The target is ribonuclease UK114 from Trichuris, and the binder is a small designed protein.

Target sequence: MSPPVKKIIFTPEAPKPLGPYSQGVMIDGTLYISGQLGIDPETSNFVGGGADAQCRQALKNIGGILKAAGGNFEHVVKATVFLANMADWPAVNSVYAEFFPKNCPARSALQVGALPKNALVEIEAIAHL

Starting binder sequence: MSSAERLLALARRLQKTVEAELDGRKYKVKAGKDRAVLYEDGEVRLAVILIEGKPRVQVPASEGEIKEEDELSPEEREEAEKYIELAEKILES

In silico complex, binder last:
């Protein structure tokens, strides 16, 4: 049996990788999306505002990766939300709900010790197309 | 200097978004410090982005991948040259 063929997904509508990872990897119809930060892909800088603004941008970045793979938010089956501070959860969750209004993916949300680049939020996702 | 490098140099100098309408299609070129992206009717047709110090190129024939210039197939290279020329024209309009 040959190893399964994975497809590397890239879009200019999400931040370029800054290390040894891909924005997305797809295999057998399942898309694995790297954790996204609230970074504007055009400037490579964090968007202004708080955790809610960063969450919105992180989800836009996920949306770009989904689109490049031929999918959309309804294809997301699992999301994980990493927070720098759980106090930000209500604001982050309110933004999250705008992108997942129904038939929501499975989810974990948790506070971590630190996020890359001192981000306030990071979101990773798995989709099935 | 390759055409991808030339476009990146132009994009870095201008760092602006330029819109144009040609032959009934709406084009947008987003030029930044280390990237240039051409849209046709809202769809990405070309991305040239500096990644780890090297230009990487994505065109529709790449089917979602972004590649080093020497990894482009002849079809991808022909498509890239076409869209790079168009992006330069729009940016300098």
């Amino acid at each position: 049996m040959s190893p399964p063929v994975k497809k590397i997904i890239f879009t200019p509508e999400a931040p370029k990788p800054l290390g040894p990872y891909s924005q997305g990897v797809m295999i057998d119809g399942t898309l694995y999306i790297s954790g996204q930060l609230g970074i504007d892909p055009e400037t490579s800088n964090f968007v202004g505002g708080g955790a809610d603004a960063q969450c919105r941008q992180a989800l836009k970045n996920i949306g770009g990766i989904l689109k490049a793979a031929g999918g959309n938010f309804e294809h997301v089956v699992k999301a994980t939300v990493f927070l720098a501070n759980m106090a930000d959860w209500p604001a982050v969750n309110s933004v999250y709900a705008e992108f997942f209004p129904k038939n929501c993916p499975a989810r974990s949300a948790l506070q971590v010790g630190a996020l890359p680049k001192n981000a306030l939020v990071e979101i990773e996702a798995i989709a099935h197309l | 200097m390759s055409s991808a490098e030339r476009l990146l140099a132009l994009a870095r100098r201008l760092q602006k978004t330029v819109e144009a309408e040609l032959d009934g299609r709406k084009y947008k070129v987003k030029a930044g410090k280390d990237r240039a992206v051409l849209y046709e009717d809202g769809e990405v047709r070309l991305a040239v982005i500096l990644i780890e110090g090297k230009p990487r190129v994505q065109v529709p024939a790449s089917e979602g991948e972004i590649k080093e210039e020497d990894e482009l197939s002849p079809e991808e290279r022909e498509e890239a040259e076409k869209y790079i020329e168009l992006a330069e024209k729009i940016l300098e309009s």

Every structure and every binding outcome described here was computed from modelled complexes of the two proteins; none was measured.

The first variant carried the mutation R35Q, on the binder's third strand. In the starting design, the R35 side chain hydrogen-bonded to the backbone of the target's P12 and P41 and lay against P12 and E42. The modelled interaction got weaker, and the starting design remained the incumbent. Q35 kept only a slight contact with the target's K16. Elsewhere in the binder, A47 and I49 lost their packing against P12, and L50 lost its backbone hydrogen bond to K16, while I66 gained a backbone-to-backbone hydrogen bond with the target's I8. A likely reason is that glutamine is shorter than arginine and has no positive charge to set beside the acidic E42.

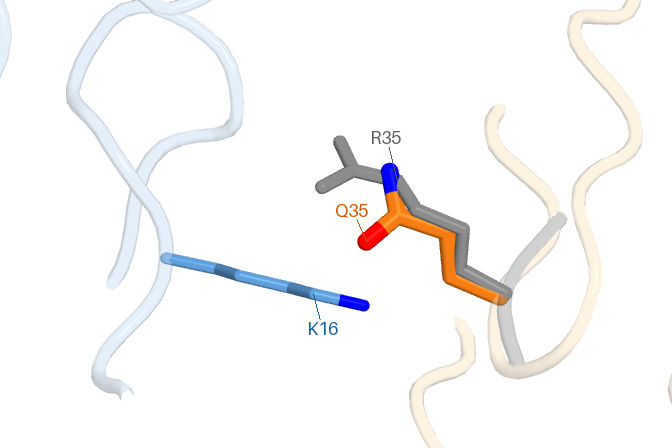
Close-up of R35Q, with the old binder laid onto the new pose: the old side chain is gray, the new one orange and the target's K16 blue. Here and below, any dashes link polar atoms that lie close in one sampled model; some don't hold up in repeat predictions, and the text doesn't count them.

Next came a double variant, L50E with I66V. L50, on the fourth strand, gave the target's K16 a hydrogen bond from its backbone, and I66, in a loop, packed against the target's F10. By the score this pair was far inferior, so the incumbent stayed. E50 kept the backbone bond and V66 still lay against F10. The binder's D34 gained a salt bridge with K16, but R35 lost its packing on P12 and I51 its packing on K16. Valine is smaller than isoleucine and may have filled the space beside F10 less well, though the pair alone cannot say which mutation did the harm.

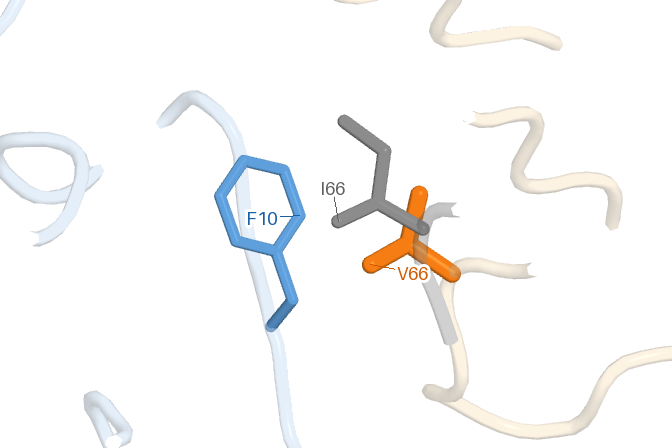
Close-up of I66V beside the target's F10.

The next variant combined G42W and E65F, both in binder loops. G42 made a slight contact with the target's K67, and E65 did the same with the target's I8. Predicted binding was greatly reduced, and the incumbent was kept. The model gave no reliable placement for the variant, so there are no new contacts to read. Two bulky aromatic rings had replaced a residue with no side chain and a charged one, and either may have been hard to accommodate.

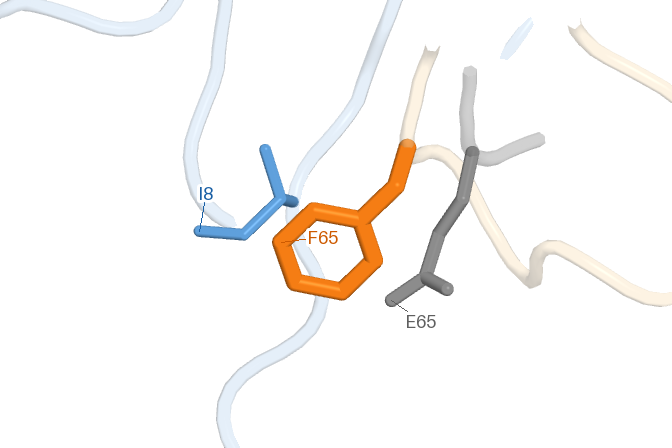
Close-up of E65F near the target's I8.

E65I then tested position 65 alone, where the glutamate only brushed the target's I8. The variant came out behind in the prediction, and the incumbent was unchanged. I65 touched I8 just as lightly as E65 had. A greasy side chain near a greasy neighbor might have been expected to help, but it did not, and the contacts do not show why.

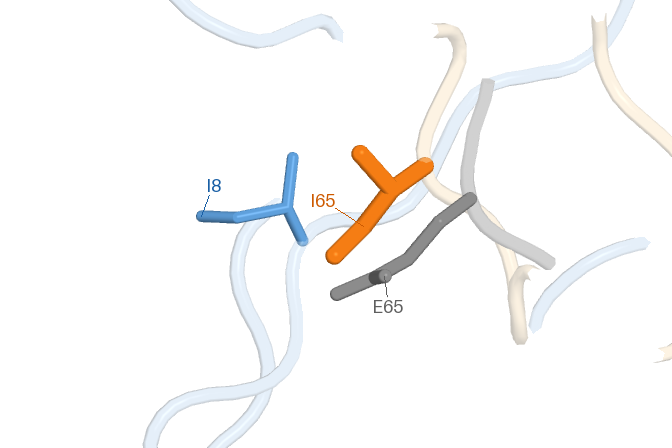
Close-up of E65I near the target's I8.

D34Y and Y39K were introduced together. D34, in a loop, lightly touched the target's K16, and Y39, on the third strand, lightly touched the target's E13. The pair was expected to reduce affinity severely, and the incumbent held. No trustworthy pose emerged. D34Y removed a negative charge from the neighborhood of a lysine, which may have contributed. Y39K put a positive charge near a glutamate, which looks favorable on paper, but the pair as a whole gained nothing from it.

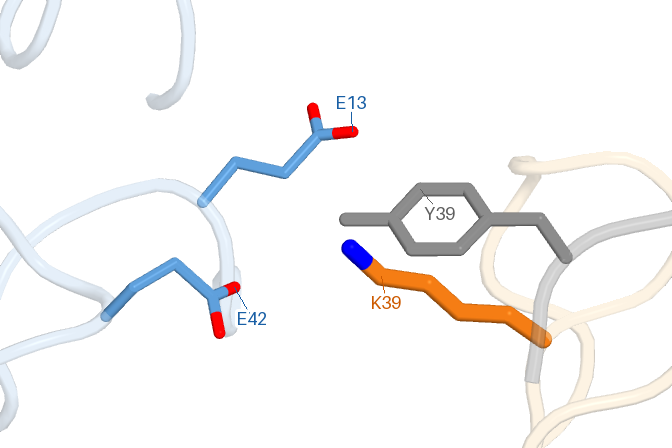
Close-up of Y39K near the target's E13 and E42.

Another pair, D34S with E65A, altered two acidic loop residues, the first in light contact with the target's K16 and the second with its I8. The modelled interaction became much weaker, and the incumbent went forward unaltered. Again the predicted placement was too uncertain to interpret. Both mutations shortened the side chain and erased a negative charge. Near K16 that loss is a plausible cost, but the two effects cannot be separated.

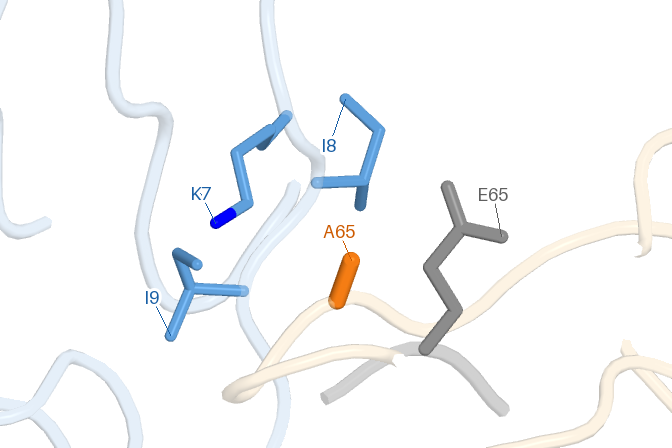
Close-up of E65A near the target's K7, I8 and I9.

L50A trimmed a fourth-strand residue whose recorded contact was the backbone hydrogen bond to the target's K16. This variant was inferior by the score, and the incumbent stayed in place. A50 preserved the backbone bond, as a change of side chain often will, and D34 even gained a salt bridge with K16. The contacts therefore do not explain the loss. Alanine is much smaller than leucine, and the missing bulk may matter in a way the contacts with the target do not capture.

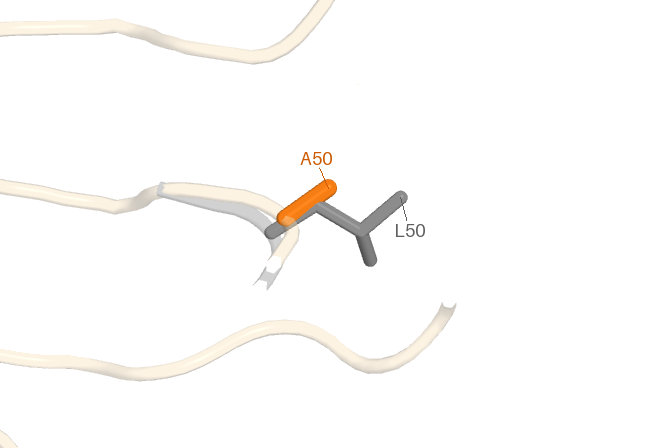
Close-up of L50A, with no target residue close enough to be drawn.

L50E was then tried by itself, at the same position and with the same backbone bond to K16 at stake. Predicted binding was reduced, and the incumbent survived. E50 kept the bond, and D34 again formed a salt bridge with K16, while R35 lost its packing on P12 and I51 its packing on K16. These were the same shifts seen when L50E was paired with I66V, yet that pair fell much further, which suggests that I66V added harm of its own. Exchanging a greasy side chain for a charged one is the probable cost here.

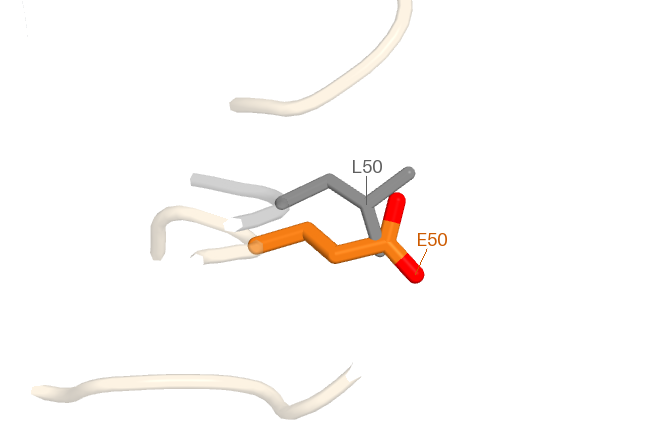
Close-up of L50E, with no target residue close enough to be drawn.

Q58E changed a fifth-strand residue whose side chain hydrogen-bonded to the backbone of the target's F10. The variant fell far behind in the prediction, leaving the incumbent as it was. The model could not place it with confidence. Glutamate is nearly the same size as glutamine but carries a negative charge, so the likely problem is the change in charge and hydrogen-bonding character rather than in bulk.

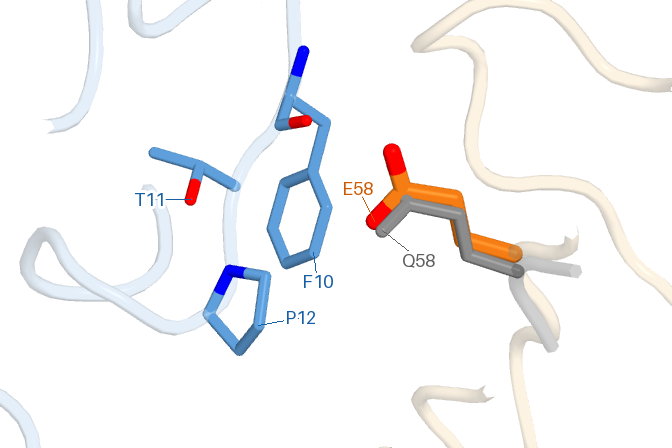
Close-up of Q58E near the target's F10, T11 and P12.

D34I and E65D were made together, at the loop positions that lightly touched the target's K16 and I8. The outcome was a large predicted loss of affinity, and the incumbent persisted. Yet both new residues made fuller contact than the old ones: I34 packed against K16 and D65 against I8. In exchange, L50 lost its backbone hydrogen bond to K16. Isoleucine cannot answer a lysine's charge as aspartate can, which may be part of the reason, but the pair leaves the blame unassigned.

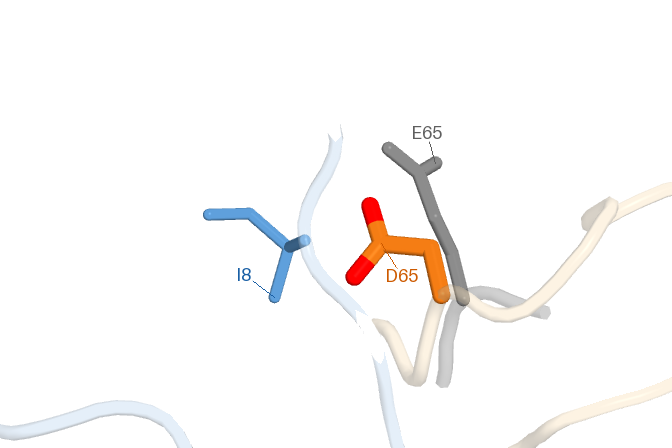
Close-up of E65D near the target's I8.

I66F enlarged the loop residue that packed against the target's F10. By the score the variant was greatly inferior, and the incumbent was retained. No dependable pose was obtained. An aromatic ring facing another aromatic ring can be attractive, but phenylalanine is bulkier than isoleucine and was perhaps too large for this spot.

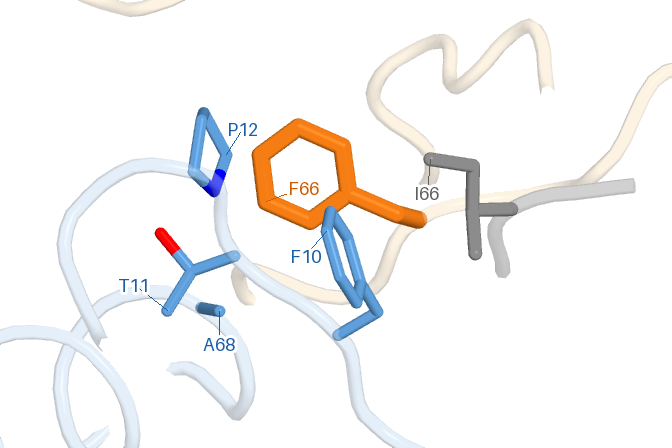
Close-up of I66F, with the variant laid onto the earlier design's pose, near the target's F10, T11, P12 and A68.

R35H was joined with I66M. R35 held the backbone of the target's P12 and P41 through its side chain and packed on P12 and E42, while I66 lay against F10. The modelled interaction weakened drastically, and the incumbent was not displaced. The complex could not be modelled with any assurance. Histidine is smaller than arginine and usually uncharged near neutral pH, so it is a poor stand-in beside E42, though I66M may share the responsibility.

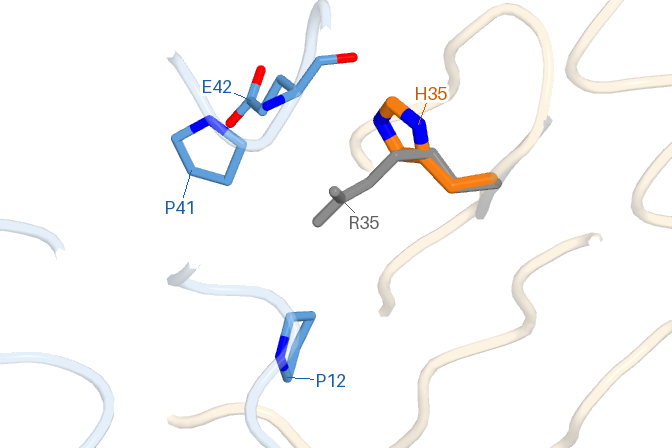
Close-up of R35H, with the variant laid onto the earlier design's pose, near the target's P12, P41 and E42.

I51F replaced a fourth-strand isoleucine that packed against the target's K16. The variant came out ahead in the prediction and became the new incumbent, so F51 was carried forward. The phenylalanine lay against F10 and P17 as well as K16. Its larger, aromatic side chain probably suited this mix of an aromatic ring, a proline and the long chain of a lysine.

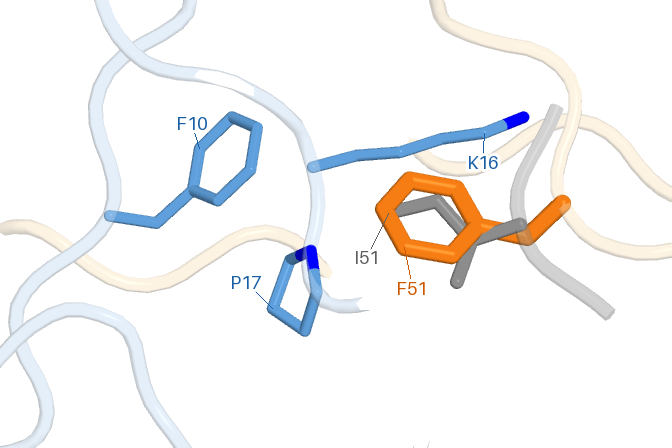
Close-up of I51F near the target's F10, K16 and P17.

F51L was tested on this new incumbent, in which F51 packed on the target's F10, K16 and P17. Predicted affinity dropped steeply, and F51 was kept. L51 made only faint contact with F10 and K16 and none with P17. R35 stopped packing on E42, and L50 lost its backbone bond to K16. Some contacts were gained: K30 packed on E42, V44 packed on E13, and E43 formed a salt bridge with K67. They did not make up the difference. Leucine is greasy but smaller and not aromatic, which supports the idea that the ring itself was useful.

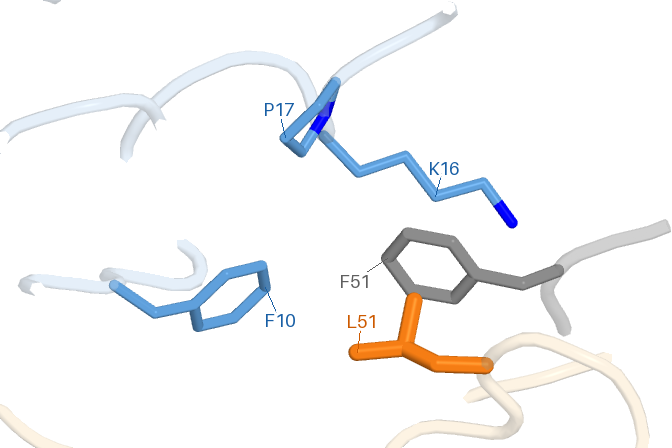
Close-up of F51L near the target's F10, K16 and P17.

E63D and I66L came as a pair of loop mutations. E63 lightly touched the target's K7 and I8, and I66 packed on F10. The pair was far inferior by the score, and the incumbent stood. D63 did form a salt bridge with K7, and L66 still lay against F10. However, I49 lost its packing on P12, F51 its packing on F10, and G64 its backbone-to-backbone hydrogen bond with F10. Leucine is the same size as isoleucine but differently shaped, which may have disturbed the surroundings of F10, though the pair does not prove it.

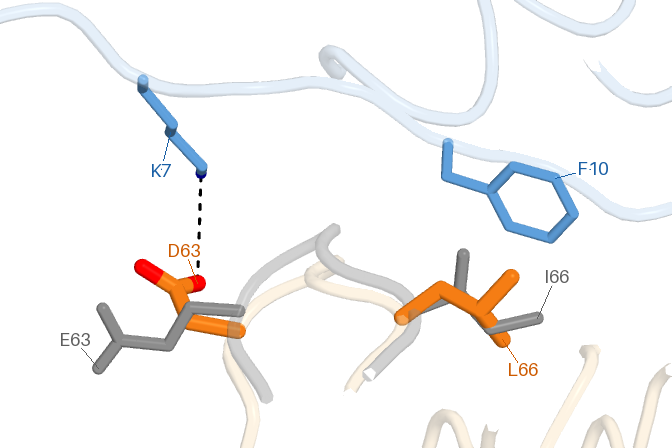
Close-up of E63D and I66L near the target's K7 and F10.

V37I and F51W were then combined. V37, on the third strand, packed on the target's P12, and F51 on F10, K16 and P17. Predicted binding was reduced, and the incumbent remained. Both new residues touched the same target residues as the old ones. E63 gained a salt bridge and a backbone hydrogen bond with K7, and E65 packed on K7, but R35 no longer packed on P12 or E42, nor I49 on P12. Both side chains had grown, and the extra bulk may have pushed neighbors out of place. Which one was responsible is unknown.

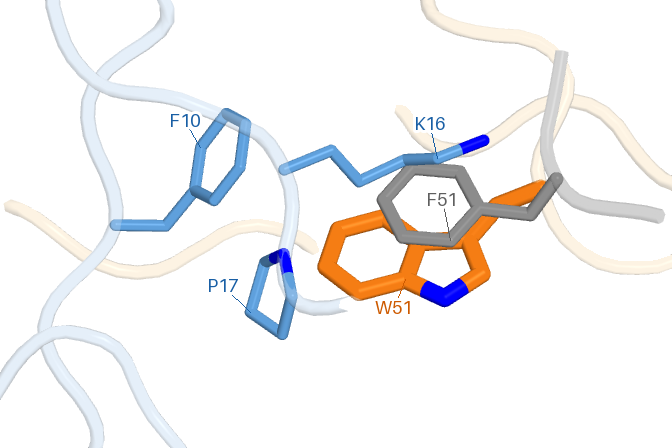
Close-up of F51W near the target's F10, K16 and P17.

I49L was paired with E63D. I49, on the fourth strand, packed on the target's F10 and P12, and E63 made slight contact with K7 and I8. This variant was superior by the score and became the incumbent, carrying both mutations forward. L49 packed on F10 and K16 instead of F10 and P12, and D63 formed a salt bridge with K7, a natural match of opposite charges. The credit belongs to the pair. Since E63D also appeared in the failed combination with I66L, that earlier loss probably owed more to I66L.

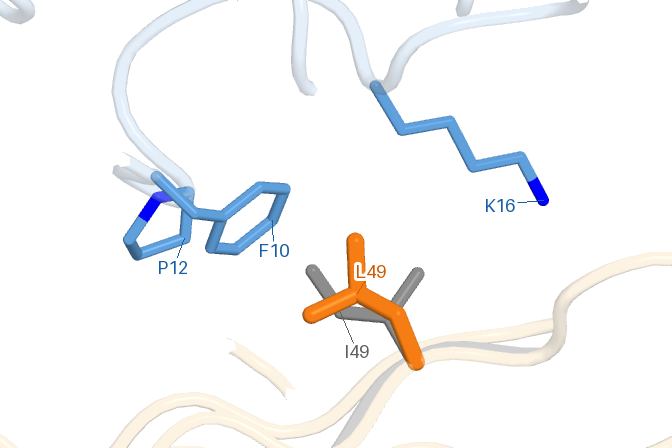
Close-up of I49L near the target's F10, P12 and K16.

R35V returned to the arginine that hydrogen-bonded to the backbone of the target's P12 and P41 and packed on E42. The modelled interaction became far weaker, and the incumbent kept its place. No credible pose was found. Valine is short and uncharged and its side chain cannot form hydrogen bonds, so it could replace nothing that arginine supplied.

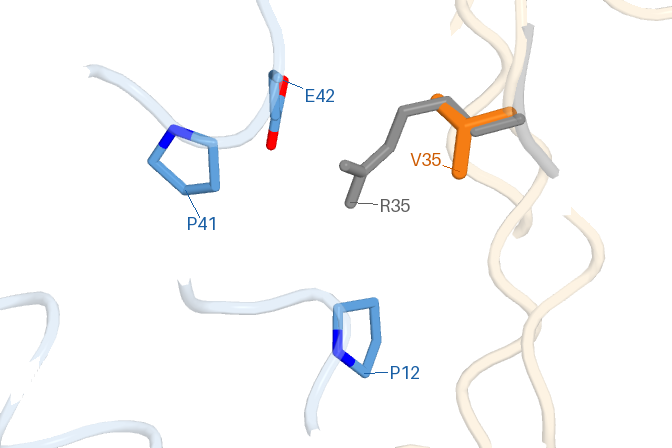
Close-up of R35V, with the variant laid onto the earlier design's pose, near the target's P12, P41 and E42.

The best design overall was therefore the one carrying I49L, I51F and E63D, and it was predicted to be far better than the starting design.

Final binder sequence: MSSAERLLALARRLQKTVEAELDGRKYKVKAGKDRAVLYEDGEVRLAVLLFEGKPRVQVPASDGEIKEEDELSPEEREEAEKYIELAEKILES

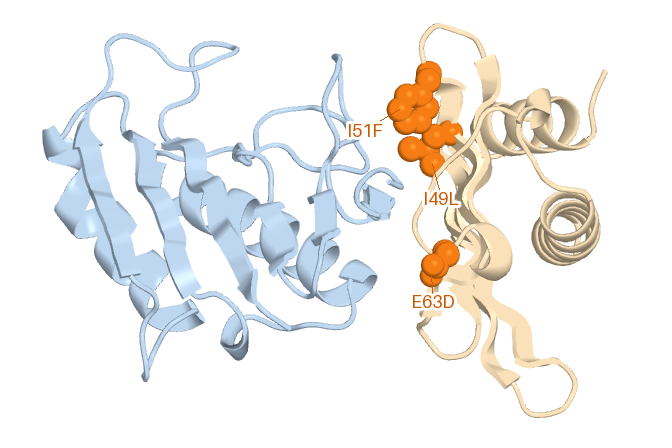
The whole final complex, with the target pale blue, the binder pale orange and the side chains that differ from the start shown as orange spheres.

What this target seems to want, according to the predictions, is a greasy surface framed by a few well-placed polar groups. At the center are the target's F10, P12, K16 and P17. Position 51 of the binder favors phenylalanine: isoleucine and leucine both scored lower, and tryptophan did too, although it was tried only alongside V37I. Position 49 accepts leucine, at least together with D63. V37, V44 and A47 line P12 with small greasy side chains. Position 66 favors isoleucine: phenylalanine failed by itself, and valine, methionine and leucine all sat in losing pairs.

Around this center, position 35 calls for arginine, long and positively charged, to hold the backbone of P12 and P41 beside E42; glutamine and valine each failed alone, and histidine failed in a pair. Position 58 favors a neutral glutamine for its bond to the backbone of F10, not a glutamate. An acid at position 63 can pair with K7, and K30 pairs with E42. Leucine is preferred at position 50 over alanine or glutamate, even though the contacts do not say why.

The things to avoid are losing the arginine at 35, putting a charge at 50 or a negative one at 58, and changing the bulk at 66. The loop residues D34 and E65 are also best left alone. Their contacts in the starting design were slight, yet every change tried there was predicted to hurt, although only E65I was tested by itself. Finally, a new contact is not a gain in itself: several variants acquired salt bridges or packing and still came out behind, often while contacts elsewhere were lost.